Reading a helical binder for the Acanthoscelides obtectus transposase HTH domain

The target is the transposase helix-turn-helix domain-containing protein from Acanthoscelides obtectus.

Target sequence: MINICRKSFGEFYHLYRDARKYPEKFYEYLRMSKESFDLLLSHLDPYLCGIGTNFRERISAEQRLVITLRFLATGESYRSLALHFRLGVATVSNIVNHTCMVIWDTMKSDYLPKPTQATLG

Starting binder, the first baseline: GKKKKKKEEDEEEEEEAEQKFKMMMAKAFIKFLQAGGNEEVIPKFMKEKLEVIEAFEKNKDNKEEALEIAEKYMDKILKEIAEEAKKKKKH

Co-folded model of the target and the binder:
Amino acid sequence: MINICRKSFGEFYHLYRDARKYPEKFYEYLRMSKESFDLLLSHLDPYLCGIGTNFRERISAEQRLVITLRFLATGESYRSLALHFRLGVATVSNIVNHTCMVIWDTMKSDYLPKPTQATLG
Amino acid sequence: GKKKKKKEEDEEEEEEAEQKFKMMMAKAFIKFLQAGGNEEVIPKFMKEKLEVIEAFEKNKDNKEEALEIAEKYMDKILKEIAEEAKKKKKH
Repeated sequence: MINICRKSFGEFYHLYRDARKYPEKFYEYLRMSKESFDLLLSHLDPYLCGIGTNFRERISAEQRLVITLRFLATGESYRSLALHFRLGVATVSNIVNHTCMVIWDTMKSDYLPKPTQATLG
Repeated sequence: GKKKKKKEEDEEEEEEAEQKFKMMMAKAFIKFLQAGGNEEVIPKFMKEKLEVIEAFEKNKDNKEEALEIAEKYMDKILKEIAEEAKKKKKH
């Protein structure tokens, strides 16, 4: 039986971290290759890890995306995700909603011709 | 009263429908990536995405109906992209 005191943050630290070491398990877990996940994460990171400067920001952009992809890929309830990731149900709901909005903004922005506002300016 | 409460309910329904639309489009984008989205299909996906967005925004009178229509179109397009990706992988 695994020592509870050694691995304490639930599914993110136990399953996701191990899955990153094994490509076929990673795809099975997120329905996406590690390369595609990392590329997506790089686009979302500036918006997900943003502004919350408090200690509650221990939920990284990486973890926020994993939770959201599990929700979208599996249809698990927010309550089930909260249990597995050891978070509050409201926290999971907020993460999924916010991350989807960031995905929407990124998808709008990165894959459409951007009107140059003149740019830089 | 009742007039103000109904207006607030209409605004809540509109916001809820817009949130559902954005989540549906985010889900479609993830499925596009999972289907092997590449340079050959990106322009088609983006063109169809724009048409879905425009249709949704244009139908201000019935956002729930517009959402259902948008879901149907995006599902059809994702199926076409997935089928084309599988054929091209074999060749």

Every structure and every outcome below is a structure prediction model's view of the interface, computed rather than measured in a lab.

Problem: Step 1 makes two mutations in the binder, M23I in helix 1 and M46V in helix 2. M23 touches the target's C100, and M46 touches the target's Y111 and L112. What happens when both flexible side chains become branched ones?

Solution: The score barely separates the variant from the baseline, so the baseline stays. I23 keeps C100, while V46 keeps L112 but loses Y111. Probably both replacements are still greasy enough for these nonpolar neighbors, though valine is shorter and reaches less.

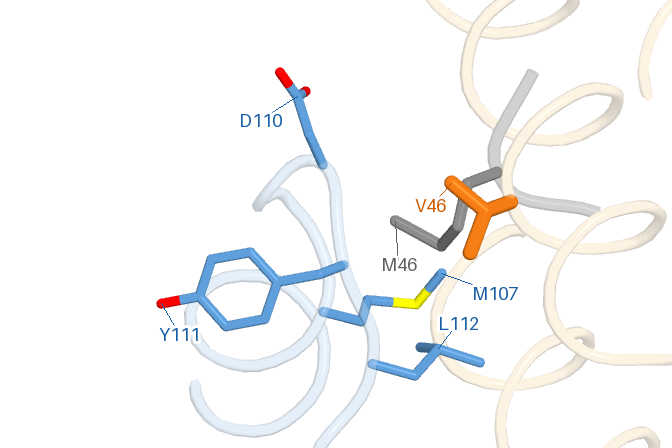
Close-up of M46V, with the old side chain in gray, the new one in orange and target residues M107, D110, Y111 and L112 in blue. These views use one predicted model apiece and draw its polar contacts as dashes; only those that persist from model to model count as bonds in the text.

Problem: Step 2 combines I30M in helix 1 with K49H in helix 2. I30 sits among the target's M32, L69, L72 and I103, and K49 lies against the target's M107. Does the interface notice?

Solution: Hardly; the pair is level with the baseline, which is kept. M30 trades M32 for L40 and holds its other three contacts, while H49 has no lasting contact. A likely reading is that position 30 mainly needs a nonpolar side chain.

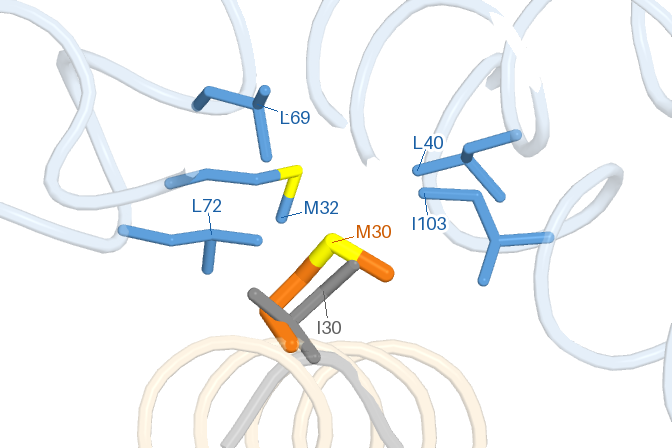
Close-up of I30M, with target residues M32, L40, L69, L72 and I103.

Problem: Step 3 applies F21Y and A26K, both in helix 1. F21 makes only marginal contact with the target's W104, whereas the small A26 sits against the target's C100 and I103. Can this stretch take a hydroxyl and a long charged chain?

Solution: The modelled interface deteriorates, and the baseline stands. The model no longer places the variant with any certainty, so there are no new contacts to read. Lysine's size and charge probably suit the space beside C100 and I103 poorly, but the two mutations are not separated.

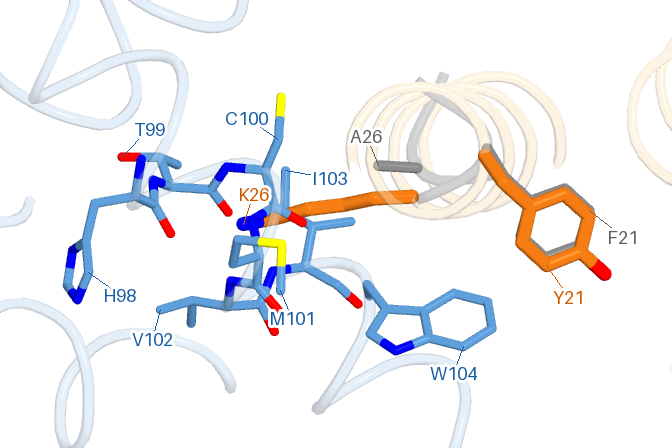
Close-up of A26K and F21Y laid onto the earlier design's pose, with target residues including C100, I103 and W104.

Problem: Step 4 is a single mutation, I30V, at the helix 1 position that touches the target's M32, L69, L72 and I103. What does removing one carbon cost?

Solution: Nothing the score can see: variant and baseline come out even, and the baseline is unchanged. V30 still meets L69 and L72 but loses M32 and I103. Valine is smaller yet just as nonpolar, which may be why the loss is tolerated.

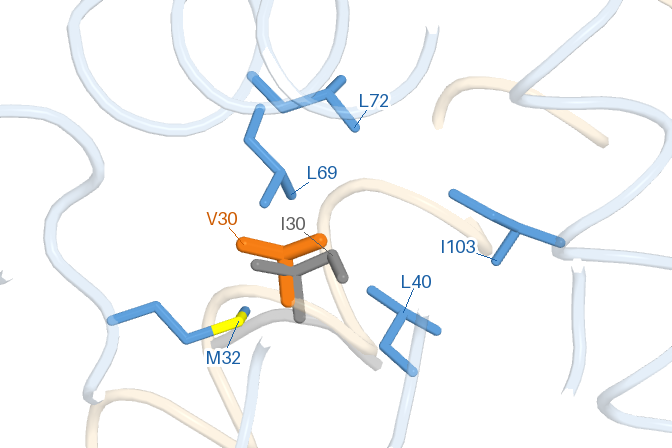
Close-up of I30V, with target residues M32, L40, L69, L72 and I103.

Problem: Step 5 pairs Q34K, near the end of helix 1, with K49E in helix 2. Q34's side chain hydrogen-bonds to the backbone of the target's R31 and also rests against that residue; K49 touches the target's M107. How do two changes of charge fare?

Solution: They are inferior by the score, and the baseline remains. The variant has no dependable modelled placement. K34 would bring a positive charge close to the positive R31, a plausible source of trouble, though K49E could be to blame as well.

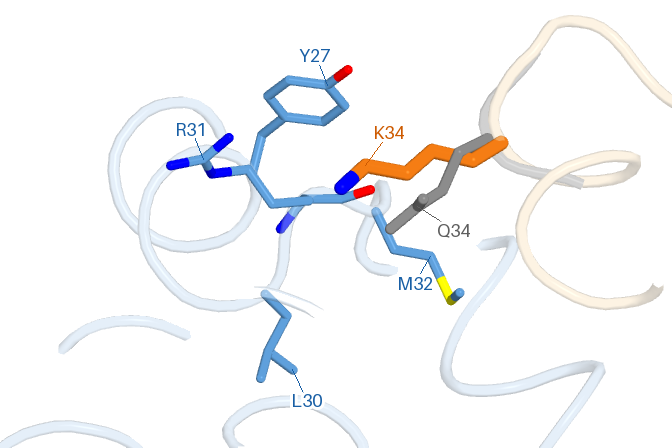
Close-up of Q34K laid onto the earlier design's pose, with target residues Y27, L30, R31 and M32.

Problem: Step 6 makes M46V and K49M, both in helix 2. M46 touches the target's Y111 and L112, and K49 touches M107. Does a greasier position 49 make up for a shorter side chain at 46?

Solution: No. The pair is predicted to destabilize the complex, so the baseline carries on. The model is unsure where the variant sits, and its contacts can't be trusted. M46V passes without penalty beside M23I in step 1, so suspicion leans toward K49M or the combination, without proof.

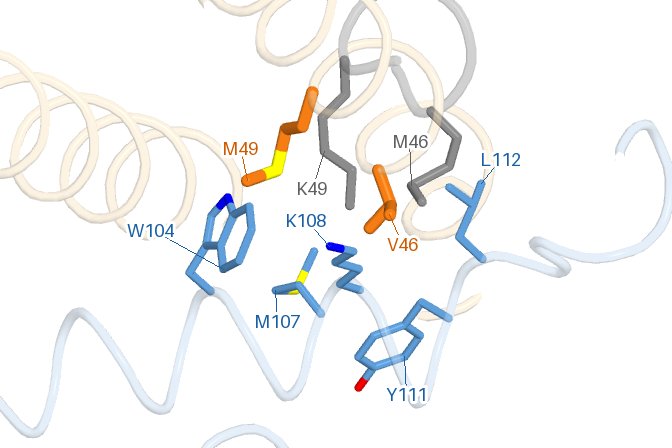
Close-up of M46V and K49M, with target residues W104, M107, K108, Y111 and L112.

Problem: Step 7 tries Q34Y with K49F, an aromatic ring at each position. In the baseline, Q34 hydrogen-bonds to the R31 backbone on the target, and K49 touches the target's M107. Do the rings find partners?

Solution: Not in any pose the model will commit to; the modelled interface deteriorates, and the baseline is retained. Both rings are much bulkier than what they replace, so crowding is a reasonable guess, but which one matters is unknown.

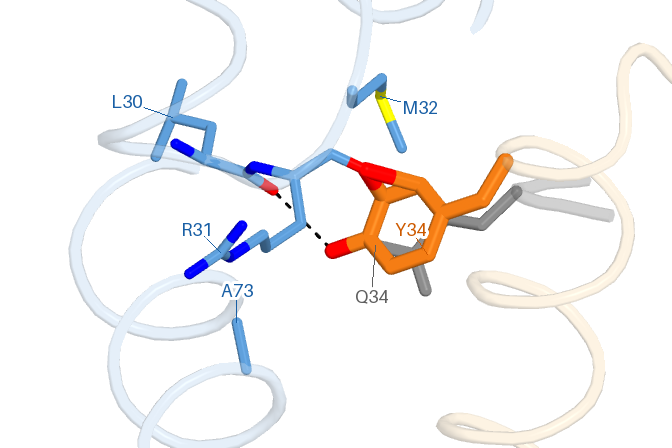
Close-up of Q34Y, with target residues L30, R31, M32 and A73.

Problem: Step 8 uses Q34D and K49Q. The same baseline contacts are at stake: Q34 with the target's R31, and K49 with the target's M107. Might a negative charge near R31 help?

Solution: The variant scores below the baseline, which is kept, and again its placement is uncertain. Aspartate is shorter than glutamine, so it may not reach as far, and any attraction to R31 is not enough to rescue the pair. K49Q may contribute too.

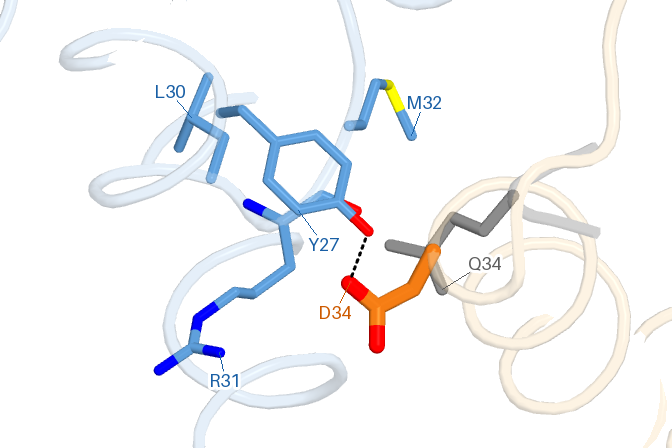
Close-up of Q34D, with target residues Y27, L30, R31 and M32.

Problem: Step 9 introduces K22Y and M25F in helix 1. Both K22 and M25 touch the target's W104. What do two aromatic side chains do here?

Solution: The pair is superior by the score and becomes the new baseline. Y22 reaches C100, M101 and W104, and F25 reaches I103, W104 and M107. Elsewhere on the binder, Q19 gains N97, M23 gains F71 and F29 gains L40. Broad aromatic faces probably suit this largely nonpolar patch, but the two share the credit.

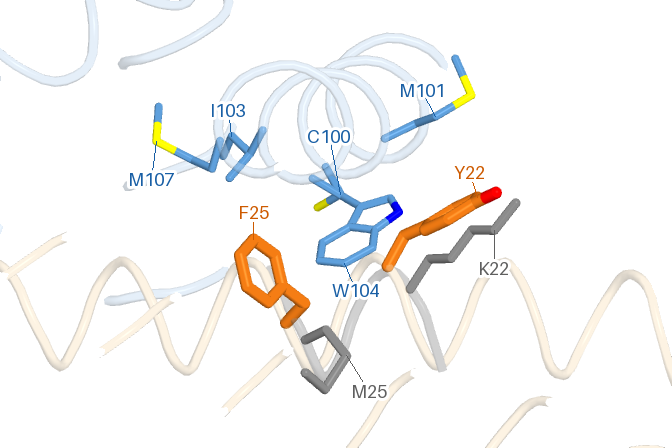
Close-up of K22Y and M25F, with target residues C100, M101, I103, W104 and M107.

Problem: Step 10 starts from that new baseline and makes F25M in helix 1 and I42L in helix 2. F25 touches the target's I103, W104 and M107; I42 touches the target's Y111. Can similar greasy side chains stand in?

Solution: The variant falls far below the baseline, which stays. No reliable pose emerges. Losing the ring at 25 may matter, yet the starting binder carries methionine there, so this cannot be the whole story, and I42L is also in play.

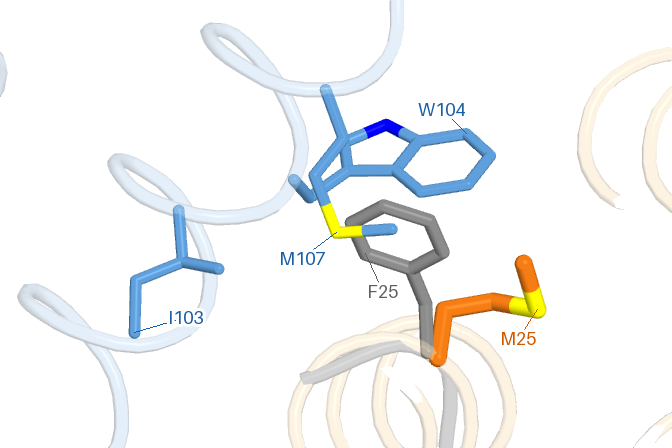
Close-up of F25M, with target residues I103, W104 and M107.

Problem: Step 11 is K49L alone, in helix 2. In the current baseline, K49 has no lasting contact with the target. Can a mutation there matter?

Solution: It can: the modelled interface improves, and the L49 variant becomes the baseline. Since L49 makes no steady target contact either, the contacts do not explain the gain. Trading a charge for a nonpolar side chain is the only clear difference.

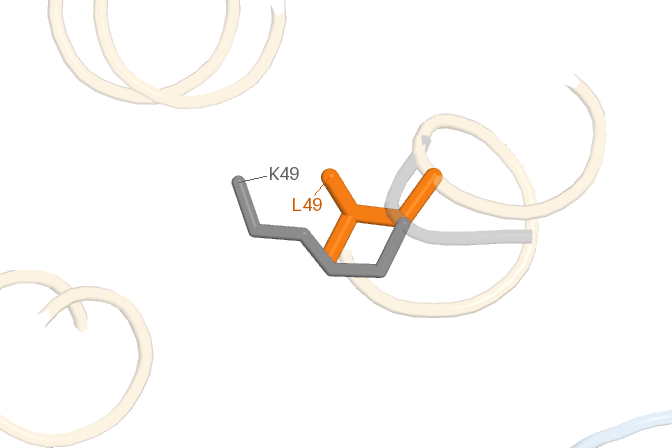
Close-up of K49L, where no target residue is close enough to be drawn.

Problem: Step 12 makes F25Q in helix 1 and E39D in helix 2. F25 touches the target's I103, W104 and M107, and E39 touches the target's L39. What follows from a polar chain at one site and a shorter acid at the other?

Solution: The complex is predicted to be strongly destabilized, and the baseline holds. The model offers no firm pose. Polar glutamine is probably a poor match for F25's mostly nonpolar neighbors, although E39D may add to the damage.

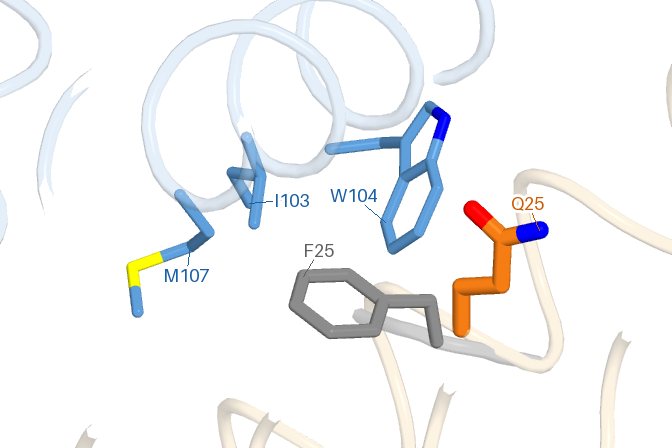
Close-up of F25Q, with target residues I103, W104 and M107.

Problem: Step 13 changes three helix 2 positions: E39D, I42R and M46I. On the target, E39 touches L39, I42 touches Y111, and M46 touches M107, Y111 and L112. How much does the helix bear?

Solution: Less than this; the variant is inferior by the score, and the baseline is kept. D39 and R42 have no steady contacts, and I46 keeps only Y111. Q34 gains M32 and a hydrogen bond to the L30 backbone, but M23 and I30 lose L72 and F29 loses L40. Charged arginine likely suits the place of I42 badly, though the blame is shared.

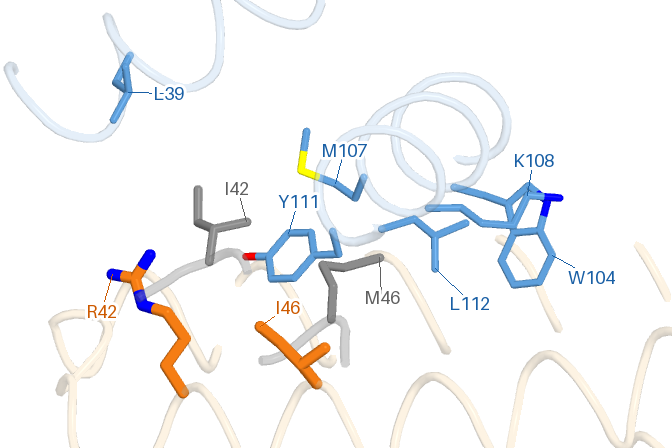
Close-up of M46I and I42R, with target residues including L39, M107, Y111 and L112.

Problem: Step 14 combines K6G, in a loop, with A28G and I30V in helix 1. K6 and A28 have no steady target contact, while I30 touches the target's M32, L69 and L72. Where does this leave the interface?

Solution: In better shape: the triple is predicted to stabilize the complex and becomes the baseline. Yet V30 keeps only M32, and M23 loses L72. The one gain is a salt bridge between the binder's E57 and the target's K108, a pairing of opposite charges that may help. None of the three mutations can be credited alone.

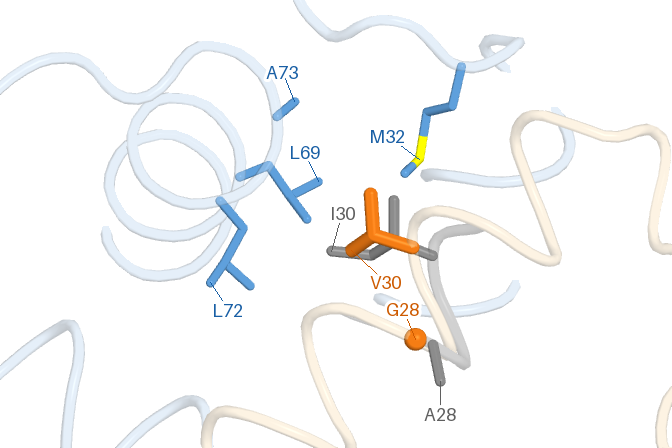
Close-up of I30V and A28G, with target residues M32, L69, L72 and A73.

Problem: Step 15 makes F21L in helix 1 and I53R in helix 2. Both F21 and I53 touch the target's W104. Is W104 better served by a smaller side chain at one site and a long charged one at the other?

Solution: Together, yes; the pair outscores the baseline and replaces it. L21 has no steady contact, but R53 stays on W104. E39 gains Y111, I42 gains M107 and M46 gains K108, while F25 loses I103 and M107 and A26 loses I103. Arginine's long side chain can lie against an aromatic ring, which may be why it is accepted.

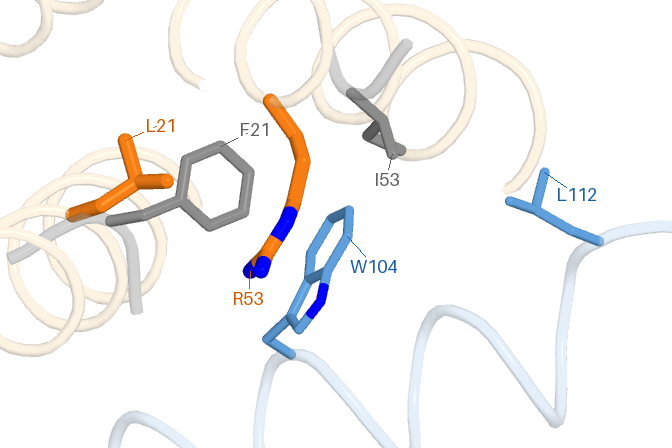
Close-up of I53R and F21L, with target residues W104 and L112.

Problem: Step 16 tries V30P in helix 1 and L49F in helix 2. V30 touches the target's M32 and L72, and L49 now touches the target's W104. Does the binder keep its grip?

Solution: The modelled interface deteriorates badly, and the baseline stays. The variant has no trustworthy pose. Proline disrupts helices, so V30P is a natural suspect, but L49F is not cleared.

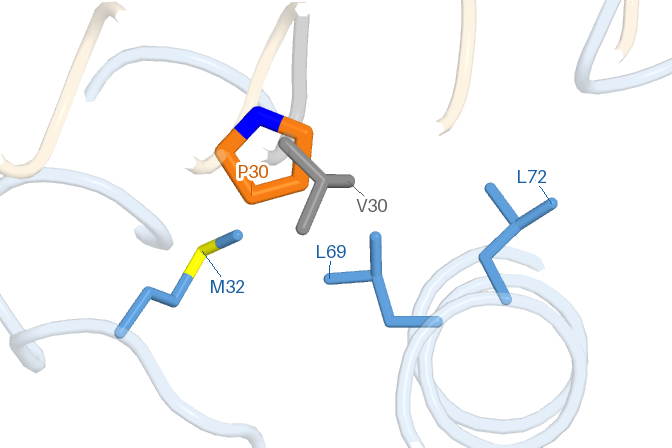
Close-up of V30P laid onto the earlier design's pose, with target residues M32, L69 and L72.

Problem: Step 17 makes Y22N and A26M in helix 1. Y22 touches the target's C100, M101 and W104, and A26 touches C100. Can a larger side chain at 26 offset a smaller one at 22?

Solution: The result is far inferior by the score, and the baseline is unchanged. N22 grazes its three old partners only weakly, and V30 loses M32. M26 collects L72, C100, I103 and W104, so a longer contact list does not guarantee a better result. The loss of the aromatic ring at 22 is a likely factor.

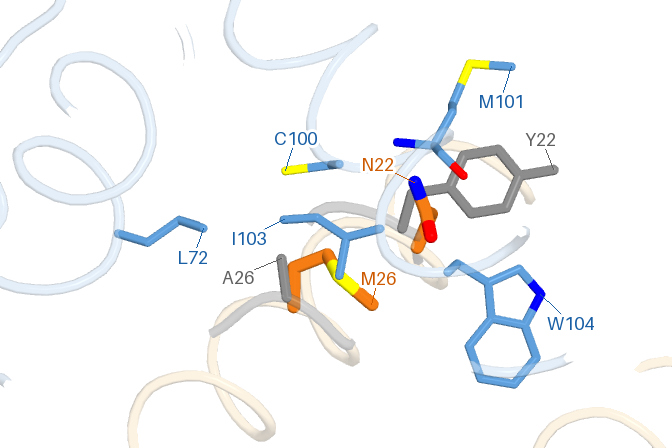
Close-up of A26M and Y22N, with target residues L72, C100, M101, I103 and W104.

Problem: Step 18 brings M23L in helix 1 with E39Y and L49F in helix 2. On the target, M23 touches F71 and C100, E39 touches L39 and Y111 and hydrogen-bonds to Y111, and L49 touches W104. What becomes of these links?

Solution: The triple is predicted to destabilize the complex by a wide margin, so the baseline remains. L23 loses F71, Y39 keeps only L39, and F49 keeps W104. F25 regains I103 and M107 and Q34 gains M32, but I42 loses M107. Losing the E39 hydrogen bond may hurt, though no single mutation is isolated.

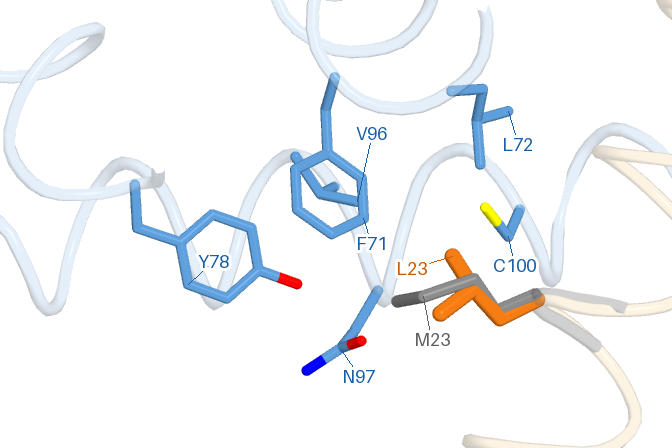
Close-up of M23L, with target residues F71, L72, Y78, V96, N97 and C100.

The best design overall is the baseline set in step 15, which scores far above the starting binder. It carries K6G, F21L, K22Y, M25F, A28G, I30V, K49L and I53R.

Final design: GKKKKGKEEDEEEEEEAEQKLYMMFAKGFVKFLQAGGNEEVIPKFMKELLEVREAFEKNKDNKEEALEIAEKYMDKILKEIAEEAKKKKKH

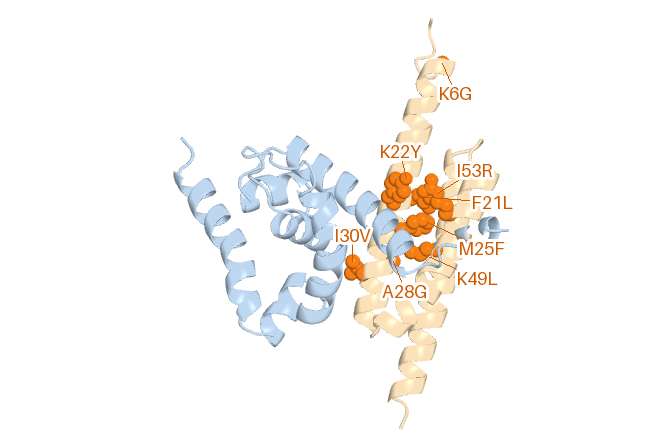
The whole final complex, with the target in pale blue, the binder in pale orange and the side chains that differ from the start as orange spheres.

What does this target want from a binder? The predictions favor two helices that cover a mostly nonpolar surface centered on the target's W104, with C100, M107 and Y111 around it. In helix 1, they favor aromatic side chains at 22 and 25, introduced together, and a small alanine at 26, where both larger replacements come in losing pairs. Position 30 accepts isoleucine, valine or methionine, while proline appears only in a heavy loss. Glutamine at 34 looks worth keeping for its bond to the R31 backbone, although each replacement there is tested alongside a change at 49.

In helix 2, leucine at 49 has the clearest support, because K49L improves the prediction on its own; phenylalanine there appears only in losing combinations. Isoleucine at 42 and glutamate at 39 also look worth keeping, with the same doubt about shared blame. Methionine at 46 offers the widest reach, though valine is tolerated once. Arginine at 53 is favored only as part of a pair with F21L. The main things to avoid are a helix breaker at 30, a polar side chain in place of an aromatic at 22 or 25, and bulk or charge at 26.